The starting design is a 64-residue minibinder that lays two helices against its target, a DUF952 domain-containing protein from Dikarya. Every structure described here is a model, and every gain, loss or tie is a computational estimate rather than a measurement.

Target sequence: MAEPDPLKPTYVYKLTPSTTPPPSPLPSILPVSPLDRSSGFIHLSTSLQVLNTLKFFFPSDPKVFVLRIPYSGDVEKNIRWEDPKAEVCGPRGGEGMFPHLYNGLKLGEDEVDSVRVLERDLDKEDGWEEALKNAEGWLVY

Starting binder sequence: GSEEELAALYELFESGYYAYMRAMARLRRNGQATPEAIEEVEREFREFQRELREMYRRYKEENQ

Co-folded model of the target and the binder:
């Protein structure tokens, strides 16, 4: 029996370390991260994937900047929802698949509608969980 | 180089998360989401998380 297609998200998100804070105001093109440059696409997350990404790749960071990107228009057209080997494109918002933006590594004022800092208490094991709860009204699916 | 190593870690991270989510979805779809089956999937994912975190820690130490 096939799984029902997941709901289309309203937004996708880019996490950036506090050591490379996004300029304010945002330029038309932000500097490309080493990860995205190496991969050839922009790594994004849905609101449901953010916690695990924070815990694995930002475990010692007291804060992280999050760029909120409407899932519409050219962004939506250029996102592939891929398994890890990019061999299968799944339904939009598919369980476990990550959105990868194949638009020539362009991310800036035209794509991002809002920027938020997430701050966590490094002394708490669940510090990122707490930070995400504090941002729940902004960090919508 | 170090950029390729980071990309490989992200690929592994995405792969493990995908496998976990698909395993959980399979249990629900098949009506097999018993506490015991769920715990086995969760245990496998925790083991993966531990291994990946150690790999990432070593990456950070080597590349500061």
């Amino acid at each position: 029996m096939a799984e029902p297609d997941p709901l289309k998200p309203t937004y996708v998100y880019k996490l950036t370390p506090s050591t490379t804070p996004p300029p304010s105001p945002l330029p038309s093109i932000l500097p490309v991260s080493p990860l995205d440059r190496s991969s050839g696409f922009i790594h994004l997350s849905t609101s449901l994937q953010v916690l695990n990404t924070l815990k694995f790749f930002f475990p010692s960071d007291p804060k992280v900047f999050v760029l909120r990107i409407p899932y519409s228009g050219d962004v939506e057209k250029n996102i592939r929802w891929e398994d890890p080997k990019a061999e299968v494109c799944g339904p939009r918002g598919g369980e476990g698949m990550f959105p990868h933006l194949y638009n020539g590594l362009k991310l800036g004022e035209d794509e991002v509608d809002s920027v938020r800092v997430l701050e966590r208490d490094l002394d708490k094991e669940d510090g990122w969980e707490e930070a995400l709860k504090n941002a729940e009204g902004w960090l919508v699916y | 180089g170090s950029e390729e190593e980071l990309a490989a870690l992200y690929e592994l991270f995405e792969s493990g998360y995908y496998a976990y989510m698909r395993a959980m979805a399979r249990l629900r779809r098949n009506g097999q989401a018993t506490p015991e089956a769920i715990e086995e999937v969760e245990r496998e994912f925790r083991e993966f998380q531990r291994e990946l975190r150690e790999m990432y820690r070593r990456y950070k130490e080597e590349n500061q």

Helix 1 of the binder makes most of the contacts. Its E3, L6 and Y10 lie near target P34 and L35, while F13 nestles among target N52, T53, F56, F57 and F98. Binder E14 hydrogen-bonds to target H43 and H100, and Y17, Y18 and M21 cover the target loop around G96. From helix 2, binder L52, R53 and Y56 meet target K55, F56 and F57.

Each mutant is compared with the parent sequence, meaning the best design so far. Substitutions always refer to the binder.

## Mutant 1: E11R

Binder E11 rests against target P84, and E11R reverses its charge. The substitution is predicted to diminish binding, so the parent sequence stays. The arginine only grazes P84. New contacts elsewhere, including a salt bridge from binder R29 to target E95, apparently do not compensate.

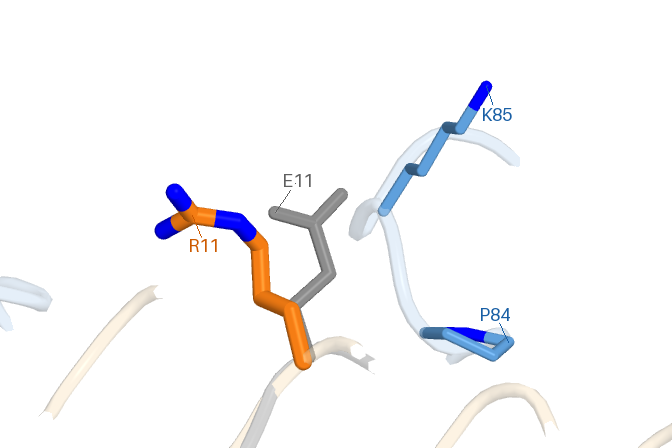
E11R near target P84 and K85, with the old side chain in gray, the new one in orange and target residues in blue. Here and below, any dashes link polar atoms that lie close in one sampled model; a bond that most other predictions lack is treated as absent in the text.

## Mutant 2: E14M/Y56A

Binder E14 hydrogen-bonds to target H43 and H100 and touches F98. Binder Y56 leans on target F56 and F57 and hydrogen-bonds to the F57 backbone. Replacing both is predicted to diminish binding greatly, and the model cannot place the mutant reliably. Methionine lacks the carboxylate and alanine lacks the ring, so either loss could be responsible.

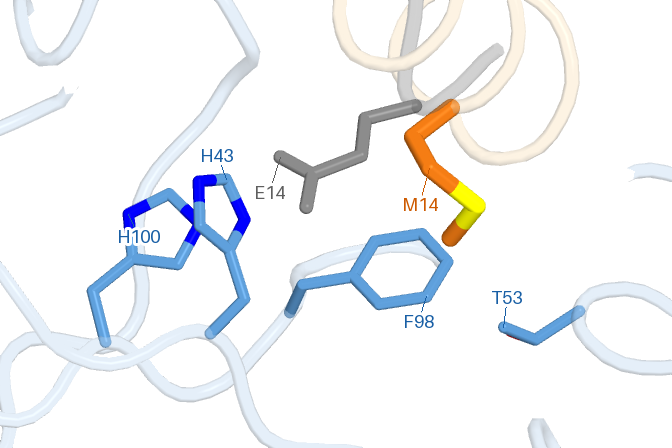
E14M laid onto the parent's pose, with target H43, T53, F98 and H100.

## Mutant 3: Q49H

Binder Q49, on helix 2, just brushes target N52 and F56. Histidine here is predicted to diminish binding sharply. No dependable pose emerges, and the slight original contacts do not explain so large an effect.

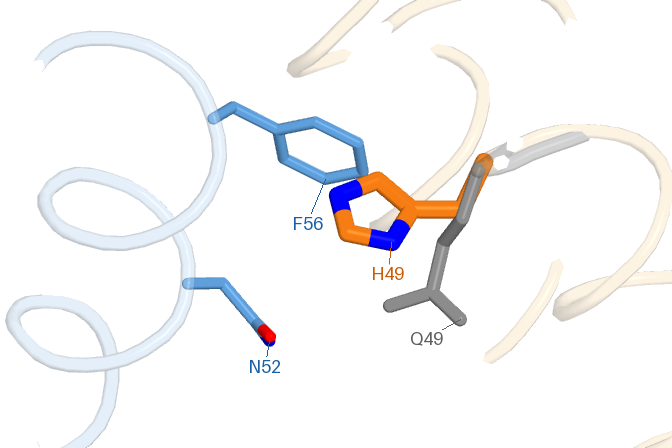
Q49H laid onto the parent's pose, beside target N52 and F56.

## Mutant 4: Y18L

Binder Y18 lies across target D83, G96 and M97. Swapping it for leucine is predicted to diminish binding severely, leaving the binder's placement uncertain. A branched, wholly nonpolar side chain may be a poor match for a surface that presents an aspartate and exposed loop backbone.

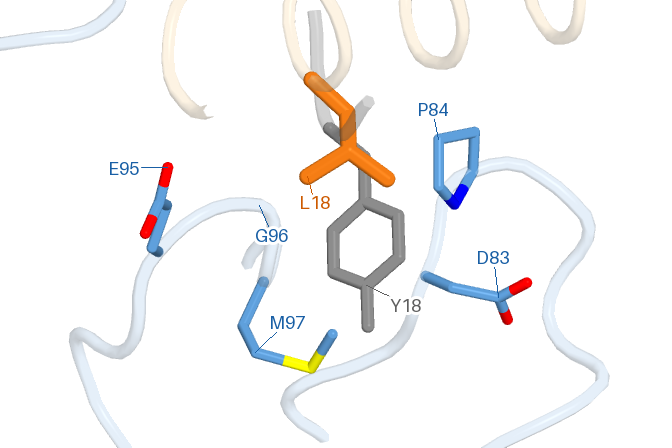
Y18L with target D83, P84, E95, G96 and M97.

## Mutant 5: E14G

This mutant removes only the side chain of binder E14, the partner of target H43, F98 and H100. It is predicted to diminish binding greatly and yields no trustworthy pose. Losing the hydrogen bonds to the histidines is a likely cause, although glycine also tends to destabilize helices.

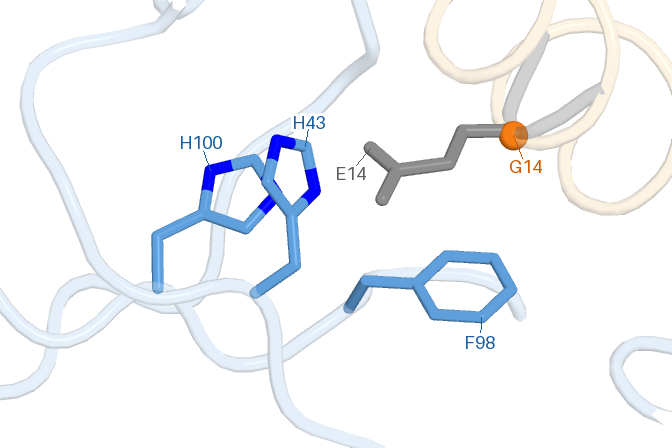
E14G laid onto the parent's pose, with target H43, F98 and H100.

## Mutant 6: E3H/Y17S

Binder E3 touches target P34 and forms a salt bridge with R37, while binder Y17 sits against target Q49, G96 and F98. Together, the substitutions are predicted to diminish binding heavily. The complex is too uncertain to inspect. Giving up the negative charge or the broad aromatic face could each be costly, and this mutant cannot separate them.

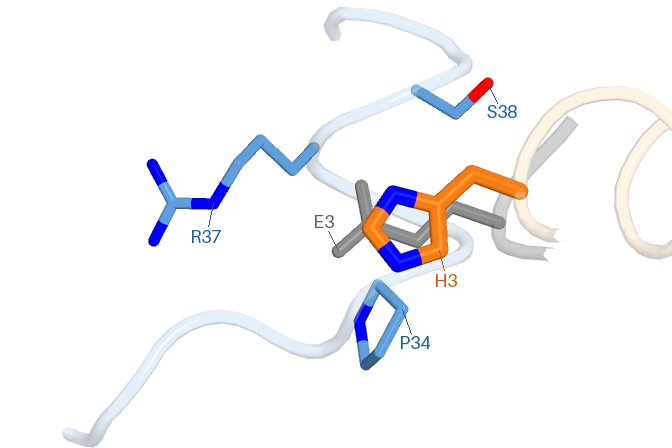
E3H near target P34, R37 and S38.

## Mutant 7: R53W

Binder R53 donates a hydrogen bond to the backbone of target K55. With tryptophan in its place, the mutant is predicted to diminish binding by a wide margin and has no well-defined pose. A rigid ring probably cannot reach that backbone as the long, flexible arginine does.

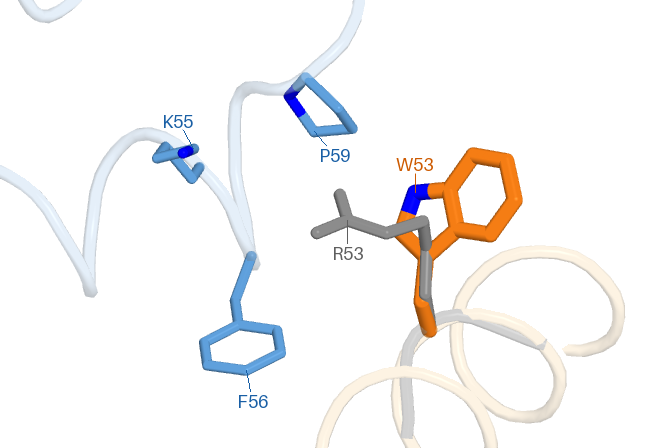
R53W laid onto the parent's pose, with target K55, F56 and P59.

## Mutant 8: A25M/F48A

Binder A25 lightly touches target E3 and E95, and binder F48 has no consistent contact with the target. Enlarging the first and trimming the second is predicted to diminish binding greatly. Without a reliable pose the cause is open: methionine might crowd the target, or losing the phenylalanine might loosen the binder's own core.

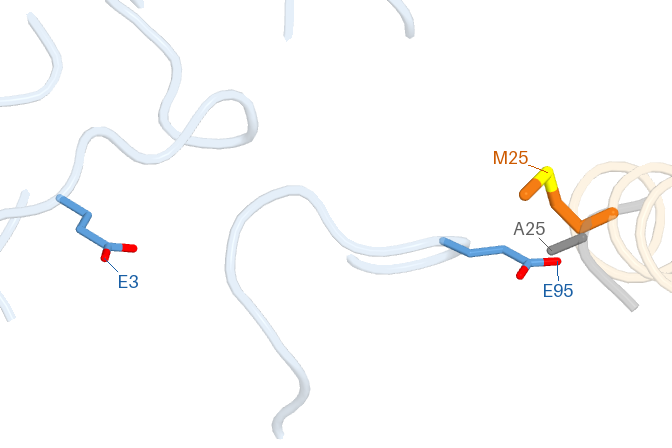
A25M near target E3 and E95.

## Mutant 9: A7H

Binder A7 skims target L35, S38 and S39. A histidine here is predicted to diminish binding, and the model is unsure where the mutant sits. There may be too little room for a ring between helix 1 and this target helix.

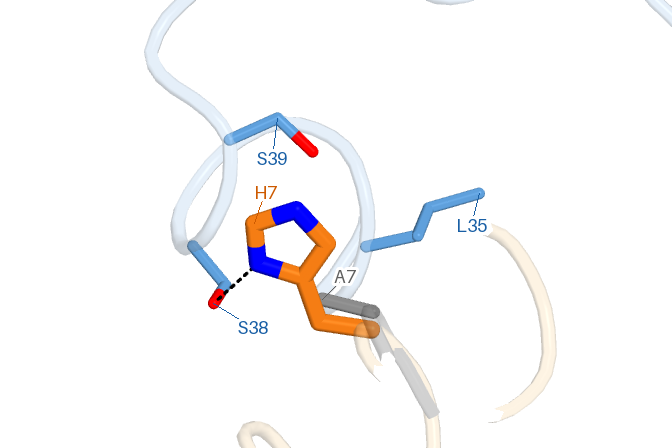
A7H facing target L35, S38 and S39.

## Mutant 10: M21V/Q49E

Binder M21 lies on target E95 and G96, and binder Q49 is at the fringe of target N52 and F56. The pair of substitutions is predicted to boost binding, and this mutant becomes the parent sequence.

V21 keeps methionine's partners with a more compact side chain, and E49 settles against target F56. Binder L6 also gains contact with target F57, and binder Y56 with target P59. The binder seems to seat more snugly, but neither substitution can be credited alone.

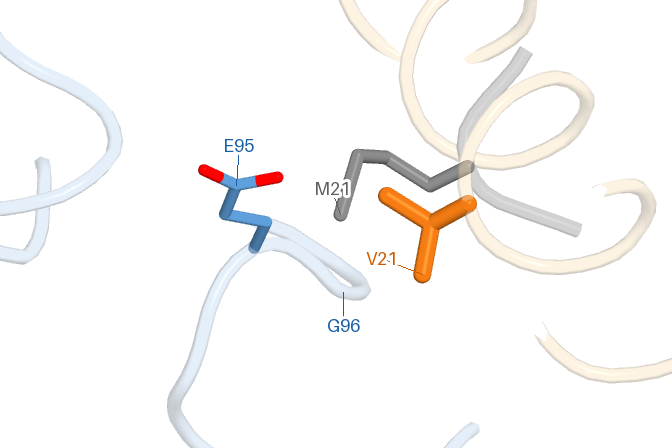
M21V against target E95 and G96.

## Mutant 11: F45W

Binder F45, on helix 2, makes no lasting contact with the target. Changing it to tryptophan is predicted to boost binding substantially, and F45W is carried forward in the parent sequence.

W45 reaches target F56, and binder F48 now presses against that ring too. The larger indole probably bridges a gap that phenylalanine could not, helping to enclose a hydrophobic target side chain.

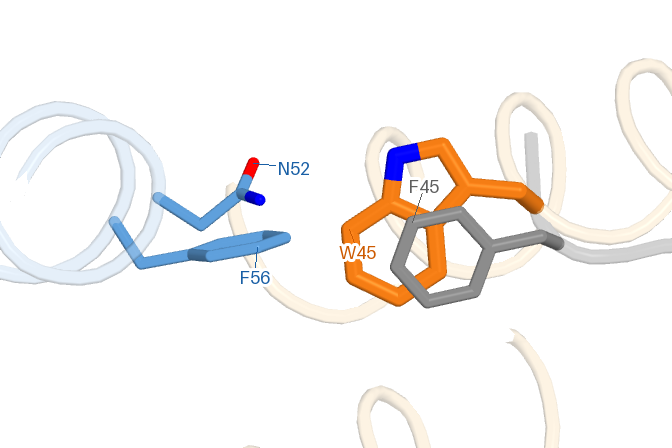
F45W beside target N52 and F56.

## Mutant 12: Y56L

In the current parent, binder Y56 contacts target F57 and P59 and hydrogen-bonds to the F57 backbone. Leucine is predicted to diminish binding drastically, with no credible pose remaining. It preserves hydrophobic character but removes both ring and hydroxyl, so a greasy side chain alone appears insufficient.

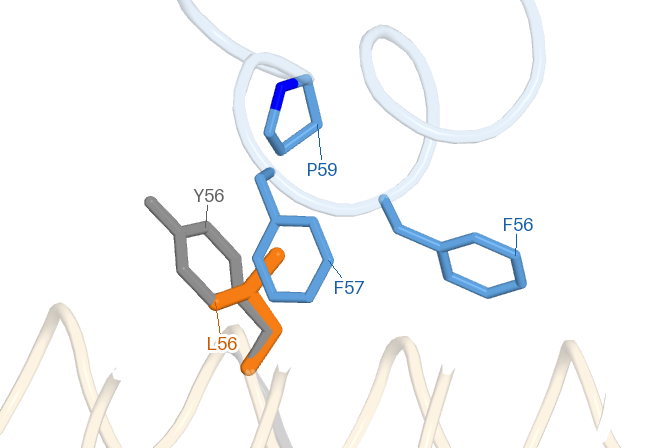
Y56L laid onto the parent's pose, with target F56, F57 and P59.

## Mutant 13: E11Y/Y18H

Binder E11 touches target P84, and binder Y18 now spans target D83, E95, G96 and M97. This combination is predicted to diminish binding. Y11 still meets P84, but H18 retains only D83 and M97, and the salt bridge from binder R28 to target E95 disappears. A looser hold on the loop may contribute, as may the loss of E11.

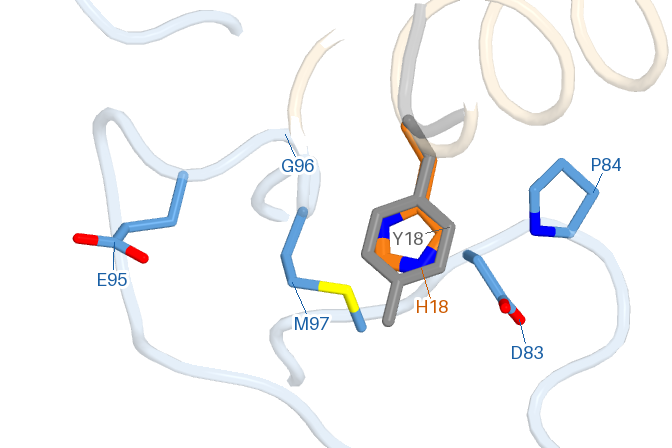
Y18H with target D83, P84, E95, G96 and M97.

## Mutant 14: A7K/E14D

Binder A7 sits at the edge of target L35, S38 and S39. Binder E14 now contacts target P84 and F98 and hydrogen-bonds to H100. The double substitution is predicted to diminish binding greatly, and its pose is unresolved. Aspartate keeps the charge but may fall short of H100, while lysine adds bulk where histidine already fared poorly.

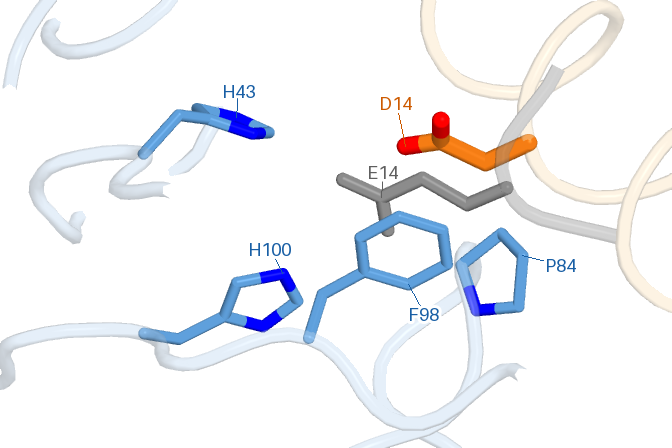
E14D with target H43, P84, F98 and H100.

## Mutant 15: E11I

Here binder E11, next to target P84, becomes a nonpolar isoleucine. The prediction is that this diminishes binding steeply. I11 still touches P84, although binder F48 loses contact with target F56. These contacts do not readily explain the size of the drop. Since every mutant lacking E11 has fared worse, its charge may matter, perhaps through nearby target K85.

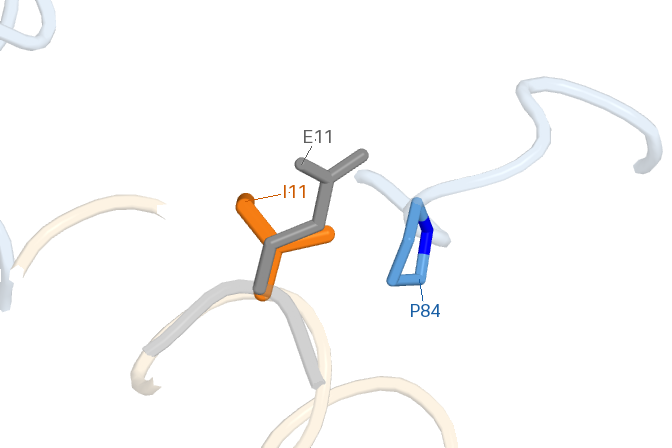
E11I against target P84.

## Mutant 16: Y18S

Serine replaces the large ring of binder Y18, which covers target D83, E95, G96 and M97. Binding is predicted to stay about the same, and the parent sequence keeps its tyrosine.

S18 touches D83 and G96 and hydrogen-bonds to the G96 backbone. Binder S15 gains a hydrogen bond to the target K85 backbone, binder R22 forms a salt bridge with target D83, and binder R29 replaces R28 as the partner of target E95. These polar contacts plausibly offset the lost ring, something leucine apparently could not arrange in the starting design.

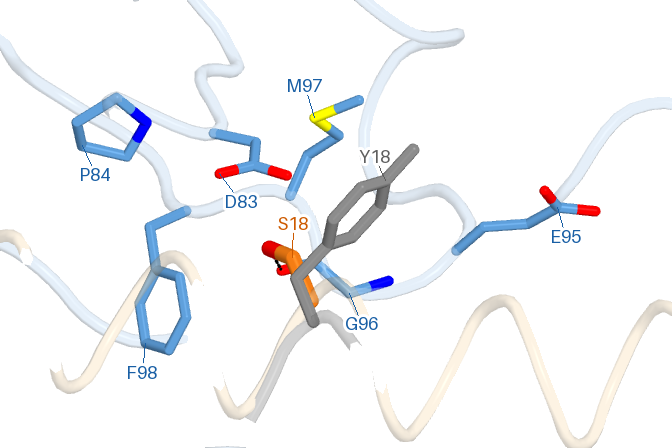
Y18S with target D83, P84, E95, G96, M97 and F98.

## Mutant 17: E14I/V21H

Binder E14 bonds to target H100 beside P84 and F98, and binder V21 rests on target E95 and G96. Changing both is predicted to diminish binding greatly. The model finds no convincing placement. Isoleucine cannot hydrogen-bond to H100, which fits the other losses involving position 14, but histidine at 21 could also disturb the fit against the loop.

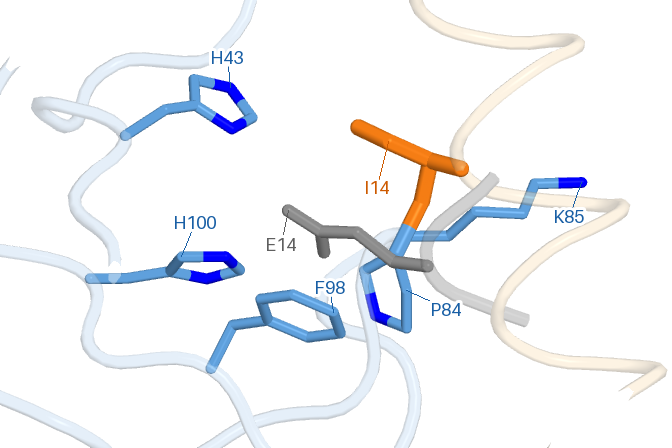
E14I with target H43, P84, K85, F98 and H100.

## Mutant 18: L52F

Binder L52 contacts target F56 from helix 2. Phenylalanine here is predicted to boost binding, and L52F joins the parent sequence. F52 touches both target F56 and F57, while binder Y18 gives up its contact with target E95. The broader ring likely fills out the aromatic cluster better than leucine does.

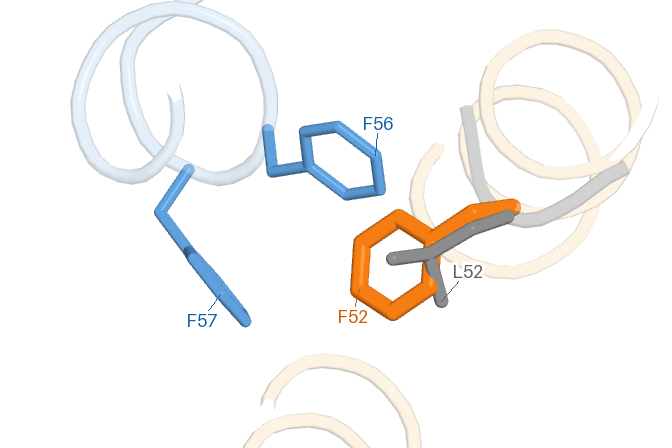
L52F against target F56 and F57.

## Mutant 19: Y56F

Binder Y56 lies against target F57 and P59 and hydrogen-bonds to the F57 backbone. Removing just its hydroxyl is predicted to leave binding essentially unchanged, so the parent sequence stands. The phenylalanine keeps both packing contacts without the hydrogen bond. Set beside Y56L, this suggests that the ring matters more than the hydroxyl.

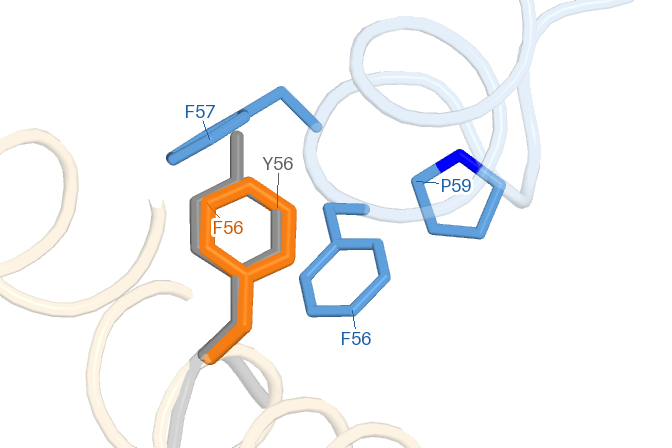
Y56F with target F56, F57 and P59.

## What this target wants from a binder

The best design is mutant 18, which carries M21V/F45W/Q49E/L52F. It has a confidently modelled interface and is predicted to bind far better than the starting design.

Final binder sequence: GSEEELAALYELFESGYYAYVRAMARLRRNGQATPEAIEEVEREWREFEREFREMYRRYKEENQ

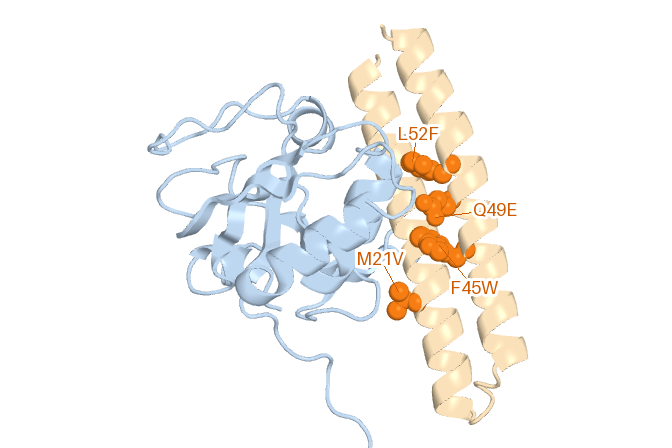
The whole final complex, with the target in pale blue, the binder in pale orange and the side chains that differ from the start as orange spheres.

Above all, the predictions favor aromatic side chains around target F56 and F57. Binder F13, W45, F48, F52 and Y56 gather there, supported by L6, Y10 and E49. Larger rings at 45 and 52 each improve predicted binding, and position 56 accepts tyrosine or phenylalanine but not leucine. Bulk does not suit all of helix 2, however: histidine at 49 and tryptophan in place of R53 are both strongly disfavored.

On helix 1, the predictions favor glutamate at 14, where it reaches target H100, and at 11, beside target P84. Every mutant replacing either one loses ground, though only E14G, E11R and E11I test them in isolation. Position 7 seems best kept small.

Along the target loop from E95 to M97, the favored design uses binder Y17, Y18 and V21. Position 18 tolerates serine, with its compensating polar contacts, whereas leucine is one to avoid. The evidence for Y17 and V21, as for binder E3, F48 and E49, comes from paired substitutions and is less certain. Overall, the predictions favor building up the aromatic cluster while preserving the polar contacts beside it.